The site on this bacterial helix-turn-helix transcriptional regulator posed a problem of mixed chemistry. Lysine, arginine and glutamate side chains lay among leucines and small residues on helices and loops, so an antibody Fv had to accommodate both charges and fit the nonpolar surface between them.

Target sequence: MGESPITLGKLIKSARLEAGLTQDNLATRVGVTSRYIMAIENENKYPSIQVLSKIICTLKISADTIFYPEMQHKTVMTPTY

Starting Fv: VH: EVQLVESGGGLVQPGGSLRLSCAASGLTVSSYGMRWVRQAPGKGLEWVSLINLGGNTYYADSVKGRFIISRHNSKNILYLQMNSLRAEDTAVYFCARGPESPDREVWGQGTAVTVSA VL: DIQLTQSPSFLSASVGDRVTITCRASQGEDIIGAWYQQKPGRAPKLLIYADELLASGVPSRFSGSGSGTVFTLTISSLQPEDFATYYCQQYEEFPFTFGQGTKLEIK

A model of the two together, with the target as the first chain:
């Protein structure tokens, strides 16, 4: 848990909150339920590629952040040898 | 190149009004959660207001009822209408696009407001 | 409203030192935070968002972590350009409050 990369849910929650959107606002824009957004953000549910694509486009999330998290300079998660 | 440029600051008496403008280029203000942050001389940052993608507005308690955030989408300008100004509203006012994924946040240079008799 | 308290408010350190600044929220369970650097006369610059992600162009000597109501900024080896004021911000719920700031000066 503490040693893992940031979860997809936390990335989505961060971007949603930065945009000033409620879960219901995002759900409406993406065409899903608020409960589904909550499950993605808080319960580690993985969205379908179609829903994820809509979320990314709505929130302007960088694909690198989602697909290449190791390119984020996160020193806490890097093992020392 | 992405830029935010604030204007409209100046000297005003208590009880007066000013409207601040934030002209955006290289970004569309209606696509982001746009915000105002202020900093009194020698003091820290204070979040003031946000307008979200859907046009919902949010305010710090210290300005609620006196300040109005808005935007003009075709001109690509963010506004802050400041009414019933008080001495404690004296600050540099920044407009900003919030922290988003690694692409970037954006801040303007700030515009100074002085409220003094 | 969520209040943020930074520790320390003032820090004197030397080039090469490791420093840690802590931000504590008054309430909440899983607060999402950011860290900003500000130099006199300049707009703030985002360093860390979502507790632990480096903003674009930020050197890897900066790192962040967060759990519950506490999040931290660490600079692993201070450089001359790092002497500035640092602010935390929570953006879990409105109003998106800032901490009071930590002034980091050269010893």
């Amino acid at each position: 848990m503490g040693e893992s990369p940031i979860t997809l849910g936390k990335l989505i929650k961060s971007a949603r909150l930065e945009a000033g959107l409620t879960q219901d606002n995002l759900a409406t824009r993406v065409g899903v339920t608020s409960r589904y957004i909550m499950a993605i953000e808080n319960e580690n549910k993985y969205p379908s590629i179609q829903v994820l694509s809509k979320i990314i486009c709505t929130l302007k999330i960088s694909a690198d952040t989602i697909f290449y998290p190791e390119m984020q300079h996160k020193t806490v998660m890097t093992p020392t040898y | 190149e992405v830029q935010l440029v604030e204007s409209g600051g100046g000297l005003v008496q208590p009880g007066g009004s000013l409207r601040l403008s934030c002209a955006a280029s290289g970004l569309t203000v209606s696509s982001y959660g746009m915000r105002w942050v202020r900093q009194a001389p020698g003091k820290g940052l204070e979040w003031v207001s946000l307008i979200n993608l859907g046009g919902n507005t949010y305010y710090a308690d210290s300005v609620k009822g006196r300040f109005i955030i808005s935007r003009h989408n075709s001109k690509n300008i963010l506004y802050l209408q400041m009414n019933s100004l008080r001495a404690e509203d004296t600050a540099v006012y920044f407009c900003a696009r919030g922290p988003e994924s690694p692409d970037r946040e954006v801040w303007g240079q700030g515009t100074a407001v002085t409220v003094s008799a | 409203d969520i209040q943020l308290t930074q520790s320390p408010s003032f820090l004197s350190a030397s080039v090469g030192d490791r420093v840690t600044i802590t931000c504590r929220a008054s309430q909440g369970e899983d607060i999402i935070g950011a860290w900003y650097q500000q130099k006199p006369g300049r707009a703030p610059k985002l360093l860390i968002y979502a507790d632990e992600l480096l903003a674009s162009g930020v050197p890897s000597r900066f790192s962040g972590s967060g759990s519950g109501t506490v999040f931290t900024l660490t600079i692993s080896s201070l450089q001359p350009e790092d002497f500035a004021t640092y602010y935390c911000q929570q953006y879990e719920e409105f109003p998106f409050t800032f901490g009071q700031g930590t002034k980091l000066e050269i010893k």

All structures and binding outcomes were computed, and none was measured. Numbering is sequential along each chain. Binder residues are marked HC (heavy chain) or LC (light chain), and unmarked residues belong to the target. Each design was made from the working design, the best so far, and compared with it.

## Design 1

HC G33Y replaced a CDR-H1 glycine that grazed Glu18 and Ala19. The binder ended up with far worse predicted binding, and no reliable pose emerged. The ring probably found no room against the target helix.

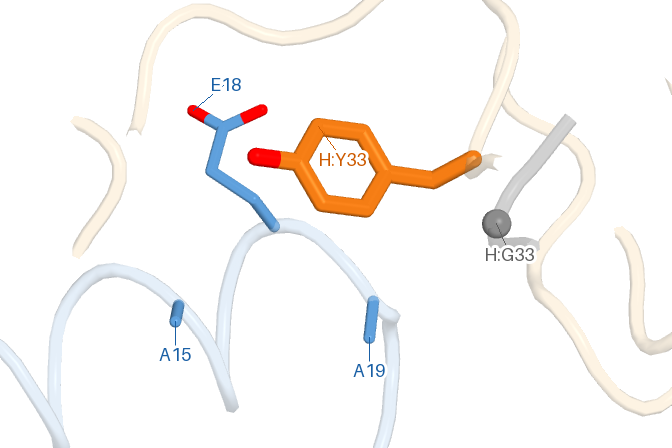
HC G33Y near Ala15, Glu18 and Ala19, with the old side chain gray, the new one orange and target residues blue. Dashes in these pictures mark polar contacts in a single prediction; the discussion ignores those that don't recur across predictions.

## Design 2

HC G33V put a smaller, branched side chain at the same glycine. Versus the working design, it was predicted to bind far worse, again without a dependable pose. Even valine appeared too large here.

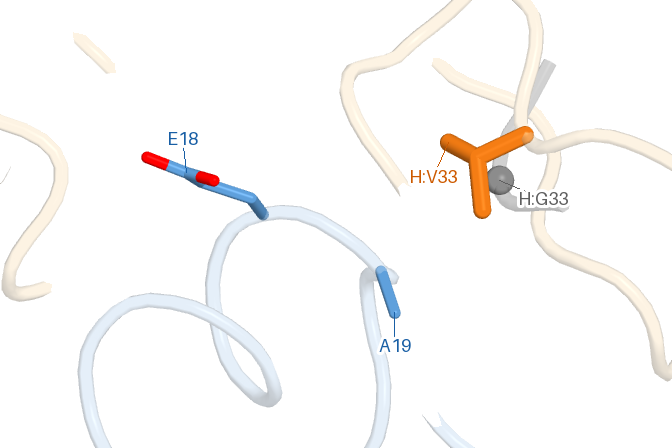
HC G33V near Glu18 and Ala19.

## Design 3

HC N56Q/LC E52S changed an asparagine that brushed Asn25 and a glutamate that packed on Ile6. Judged against the working design, the pair conferred improved predicted binding and was carried forward. Neither new residue held a steady target contact, so the contacts did not explain the gain.

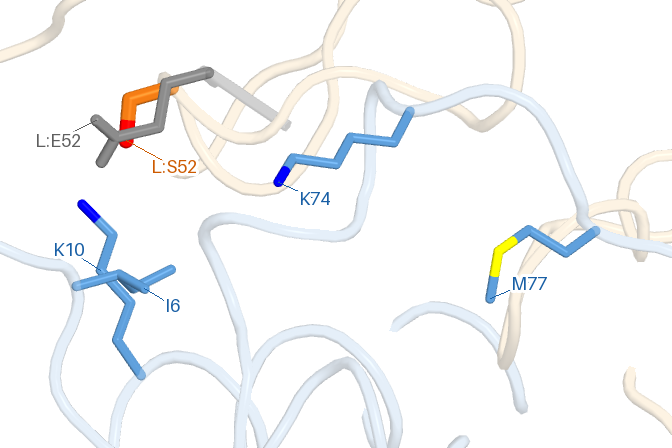
LC E52S near Ile6, Lys10, Lys74 and Met77.

## Design 4

HC S101N/P102T altered CDR-H3, where the serine skimmed Lys60 and the proline then had no stable contact. Predicted binding was about steady, and the pair was not kept. HC Asn101 packed on Ile61 and Thr65, while HC Thr102 packed on Ser62 and hydrogen-bonded to it. The cost of stripping water from these polar groups may have offset the added contacts.

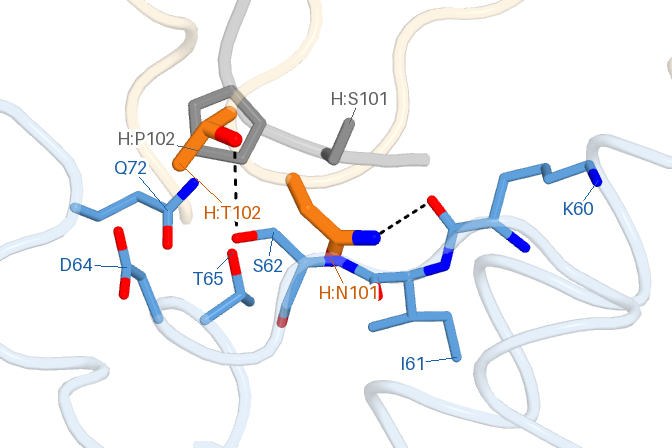
HC S101N/P102T near Lys60, Ile61, Ser62 and Thr65.

## Design 5

In HC G33D/R35S/LC A50K, the glycine lay beside Glu18 and Ala19, and the alanine lightly touched Ile6, Lys10 and Ser14. The arginine formed a salt bridge with Glu18 and a hydrogen bond to its backbone. The predicted result was a large setback, with no reliable pose. Losing the arginine, or placing like charges near Glu18 and Lys10, could each have contributed.

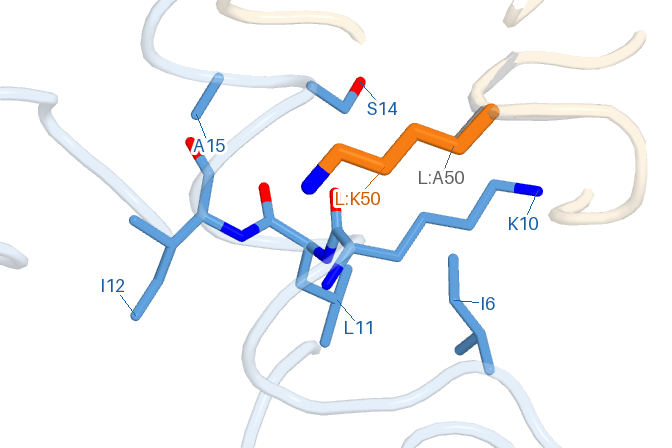
LC A50K laid onto the earlier design's pose, near Ile6, Lys10 and Ser14.

## Design 6

HC N52K replaced a CDR-H2 asparagine that hydrogen-bonded to the Gly20 backbone and packed on Gly20 and Leu21. The binder was predicted to bind far worse and could not be placed with confidence. Lysine was probably too long to reproduce the amide's close fit against this loop.

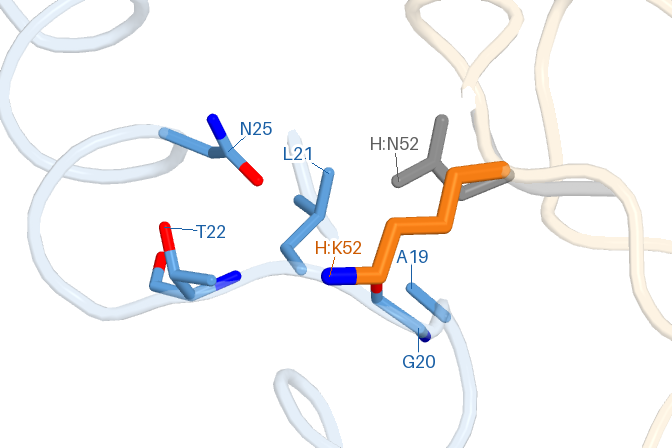
HC N52K laid onto the earlier design's pose, near Gly20 and Leu21.

## Design 7

LC D51E/E92M changed an aspartate that packed and paired with Lys10, and a glutamate that paired with Lys13. Versus the working design, modelled binding was worse. LC Glu51 kept its salt bridge but not the packing, LC Met92 only packed on Lys13, and HC Leu53 lost contact with Ala19. Any of these losses may have mattered.

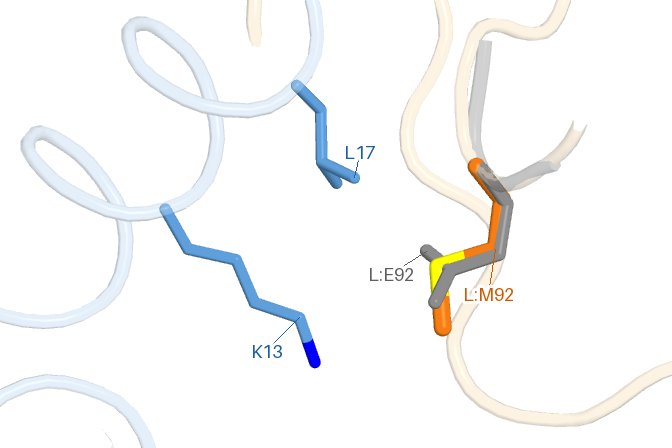
LC E92M near Lys13 and Leu17.

## Design 8

LC L53M/S56Q changed a CDR-L2 leucine resting on Ile6 and a serine that grazed Gln72. The pair conferred essentially no change in predicted binding and was set aside. LC Met53 reached Leu11 as well as Ile6, while LC Gln56 made no lasting contact. The patch seemed to accept either flexible nonpolar side chain.

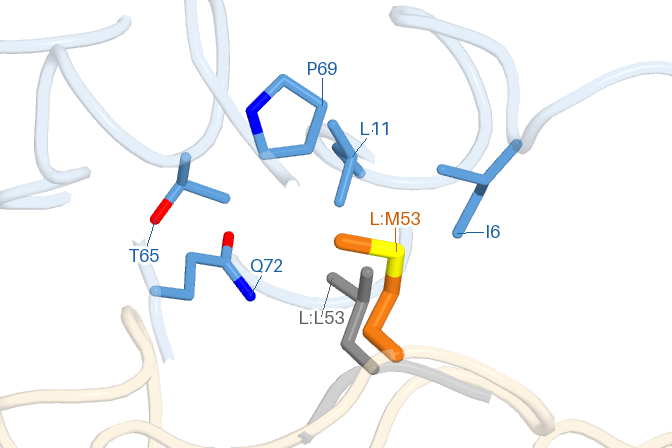
LC L53M near Ile6 and Leu11.

## Design 9

HC L50F enlarged a leucine in slight contact with Glu18, Ala19 and Gly20. Predicted binding was lower. The ring packed on Ala19 and Gly20, but HC Asn52 lost its packing on Leu21 and HC Leu53 its packing on Arg29. The added bulk may have pushed CDR-H2 away.

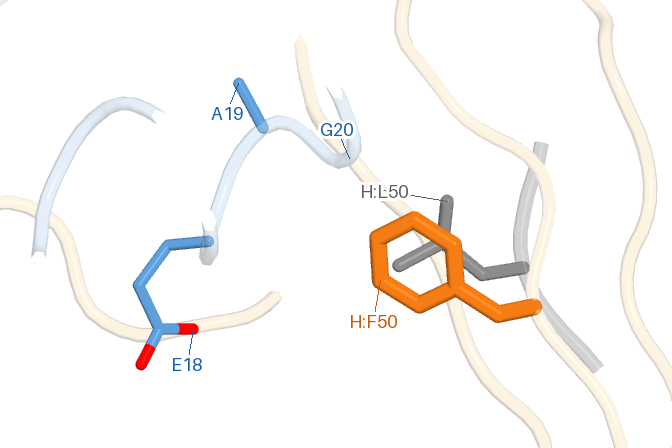
HC L50F near Glu18, Ala19 and Gly20.

## Design 10

LC I32S/D51S/Y91Q replaced an isoleucine on Ser14, the aspartate paired with Lys10, and a tyrosine that hydrogen-bonded to Ser14 and packed on Ser14, Leu17 and Glu18. The computed outcome was a large setback, without a trustworthy pose. Together, these neutral polar replacements probably removed much of the light chain's hold on the helix.

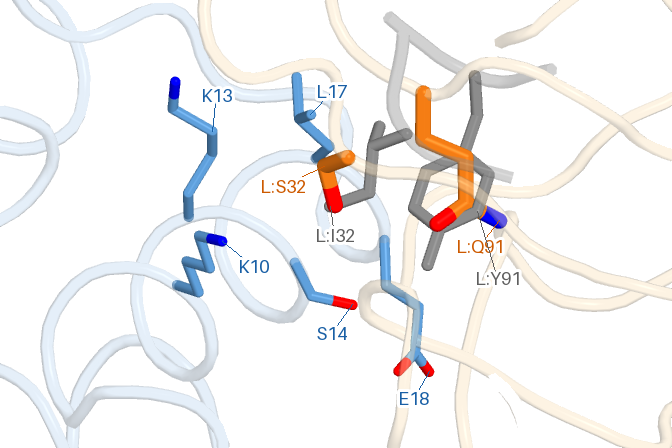
LC I32S/Y91Q near Lys10, Lys13, Ser14, Leu17 and Glu18.

## Design 11

HC N52L substituted a similarly sized, nonpolar side chain for the asparagine bonded to Gly20. The binder ended up with far worse predicted binding and no reliable pose. Taken with the lysine variant, this suggested a need for both compact shape and backbone hydrogen bonding.

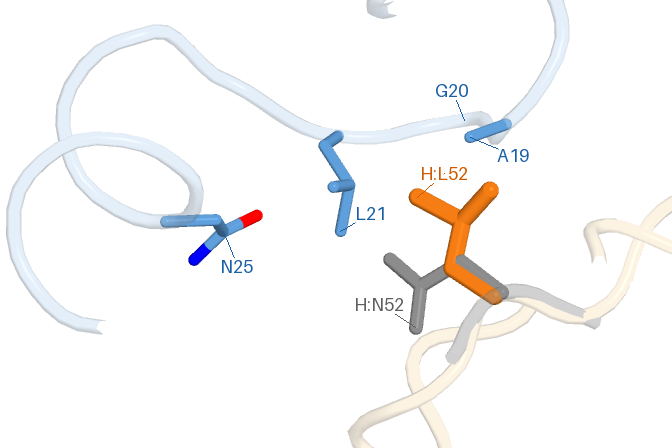
HC N52L laid onto the earlier design's pose, near Gly20 and Leu21.

## Design 12

HC R35Q/P99H/LC F96L changed the arginine bound to Glu18, a proline packed on Glu18, and a phenylalanine that brushed Leu17. Versus the working design, it was expected to bind far worse, and its placement was uncertain. Disruption around Glu18 was a plausible cause, though no mutation was isolated.

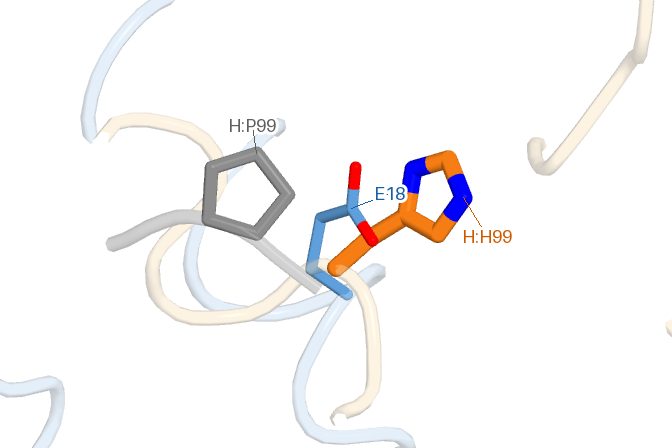
HC P99H laid onto the earlier design's pose, near Glu18.

## Design 13

HC R35K/LC S56T made conservative changes to the arginine on Glu18 and the serine near Gln72. The pair conferred greatly diminished predicted binding. HC Lys35 scarcely reached Glu18, and LC Thr56 had no steady contact. Because LC position 56 had tolerated mutation in design 8, the arginine was the likelier loss. Its broad guanidinium could engage side chain and backbone together, which lysine apparently could not.

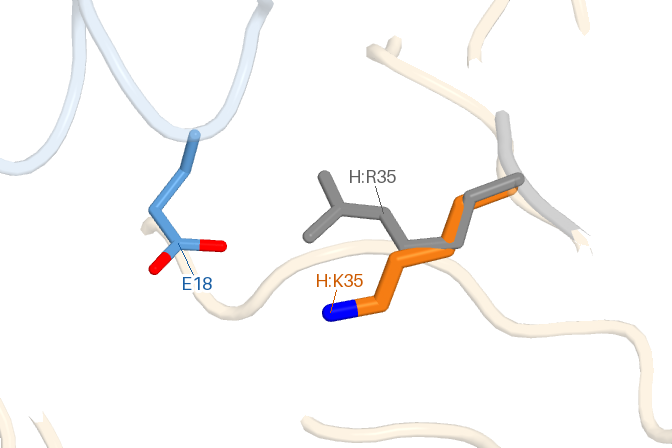
HC R35K near Glu18.

## Design 14

HC G54D added a carboxylate at a CDR-H2 glycine that just touched Arg29. Predicted binding was higher, and this became the working design. HC Asp54 formed a salt bridge with Arg29, which probably accounted for the gain.

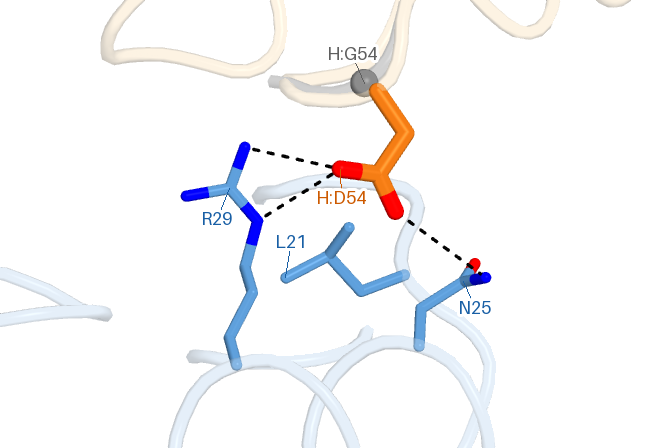
HC G54D near Leu21, Asn25 and Arg29.

## Design 15

HC L53I changed a leucine that packed on Leu21 and Arg29 and hydrogen-bonded to Arg29 through its own backbone. The prediction was a setback. HC Ile53 retained the packing but not the hydrogen bond, although an unfavorable approach of HC Glu100 to Glu18 also disappeared. Branching nearer the backbone may have shifted the loop.

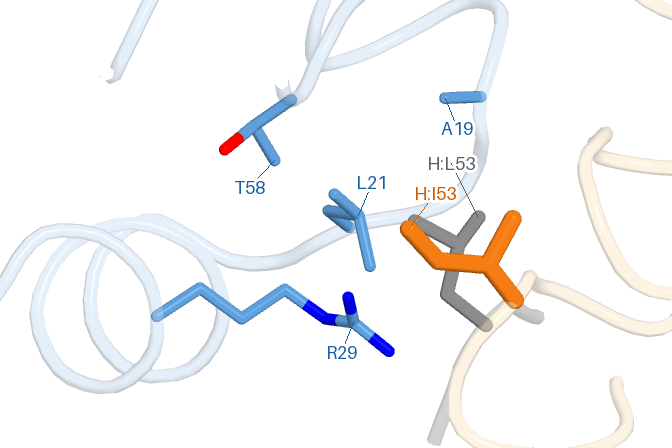
HC L53I near Ala19, Leu21, Arg29 and Thr58.

## Design 16

HC S101E/LC I32F/L53T replaced the serine near Lys60, an isoleucine then packed on Lys10, Lys13 and Ser14, and a leucine on Ile6 and Gln72. The binder was predicted to bind far worse. HC Glu101 packed on Ser62 and Thr65, LC Phe32 added Leu17, and HC Glu100 no longer approached Glu18. However, LC Thr53 hardly touched Ile6, and LC Asp51 lost its packing and salt bridge with Lys10. These losses probably outweighed the gains.

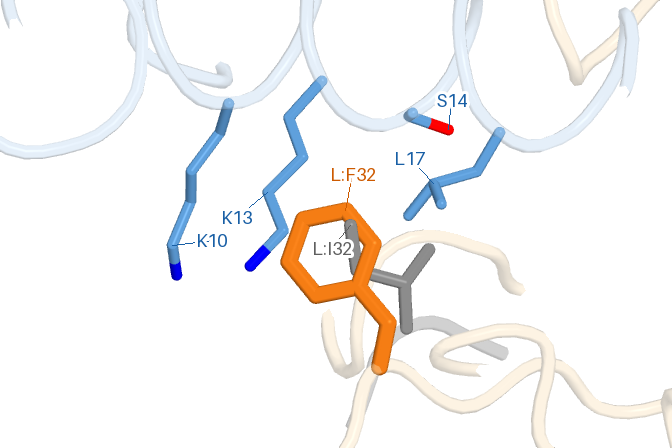
LC I32F near Lys10, Lys13, Ser14 and Leu17.

## Design 17

HC S31D/LC E92Y/F96W changed a serine that grazed Lys60, the glutamate paired with Lys13, and the phenylalanine near Leu17. Versus the working design, it was predicted to bind better and was adopted. HC Asp31 packed on Lys60 and formed a salt bridge with it, LC Trp96 packed on Glu18, and LC Tyr92 only brushed Lys13 and Leu17. The new contacts may together have more than repaid the lost Lys13 salt bridge.

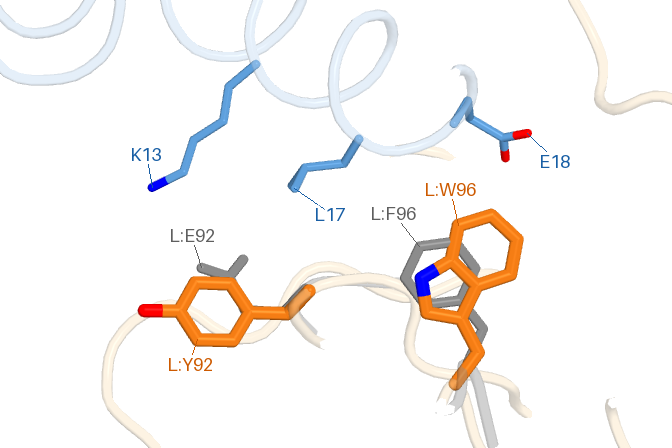
LC E92Y/F96W near Lys13, Leu17 and Glu18.

## Design 18

HC P99L replaced the CDR-H3 proline packed on Glu18. It conferred no clear change in predicted binding and was not retained. Unlike proline, leucine has a backbone NH, and HC Leu99 made a backbone hydrogen bond to Glu18. Lost packing here and between HC Leu53 and Ala19 may have cancelled the benefit.

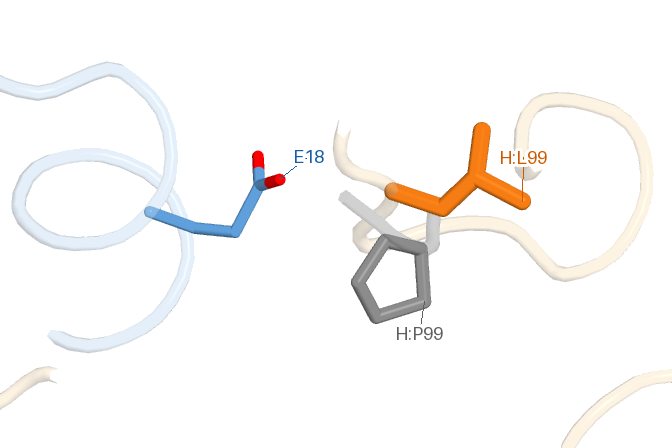
HC P99L near Glu18.

## Final design and requirements of the site

Design 17 was the best overall, carrying HC S31D/G54D/N56Q and LC E52S/E92Y/F96W. Its interface was modelled with confidence, and its predicted binding was far better than that of the starting Fv.

Final Fv: VH: EVQLVESGGGLVQPGGSLRLSCAASGLTVSDYGMRWVRQAPGKGLEWVSLINLDGQTYYADSVKGRFIISRHNSKNILYLQMNSLRAEDTAVYFCARGPESPDREVWGQGTAVTVSA VL: DIQLTQSPSFLSASVGDRVTITCRASQGEDIIGAWYQQKPGRAPKLLIYADSLLASGVPSRFSGSGSGTVFTLTISSLQPEDFATYYCQQYYEFPWTFGQGTKLEIK

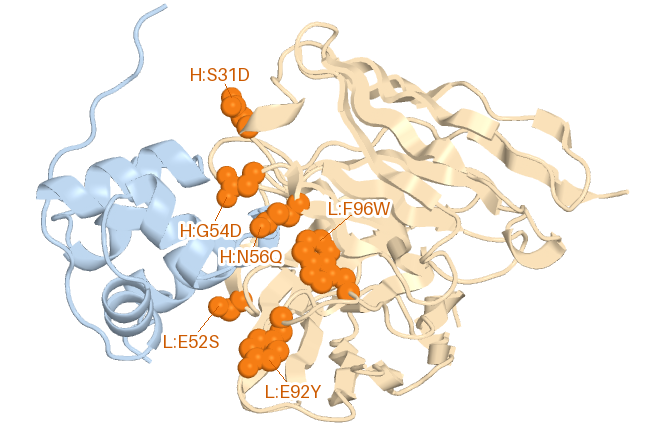
The final complex, with the target pale blue, the binder pale orange and side chains that differ from the start as orange spheres.

The predictions favored an interface centered on Glu18 and Gly20, with arginine at HC 35, asparagine at HC 52 and glycine at HC 33. LC Tyr91 and LC Ile32 covered the helix around Ser14, and LC Trp96 lay against Glu18, though these were tested only in combinations. Leucine suited HC 53, on Leu21 and Arg29, while leucine or methionine served at LC 53, on Ile6.

Around this center, the models favored aspartates facing basic residues: HC 54 for Arg29 and, with less direct evidence, HC 31 for Lys60 and LC 51 for Lys10. The Lys13 salt bridge could be given up when other contacts were gained, and extra contacts from HC 101 and 102 brought no evident benefit. The predictions argued against added bulk at HC 33 or 50, isoleucine at HC 53, and replacement of HC Arg35 or HC Asn52, even by residues of similar charge or size.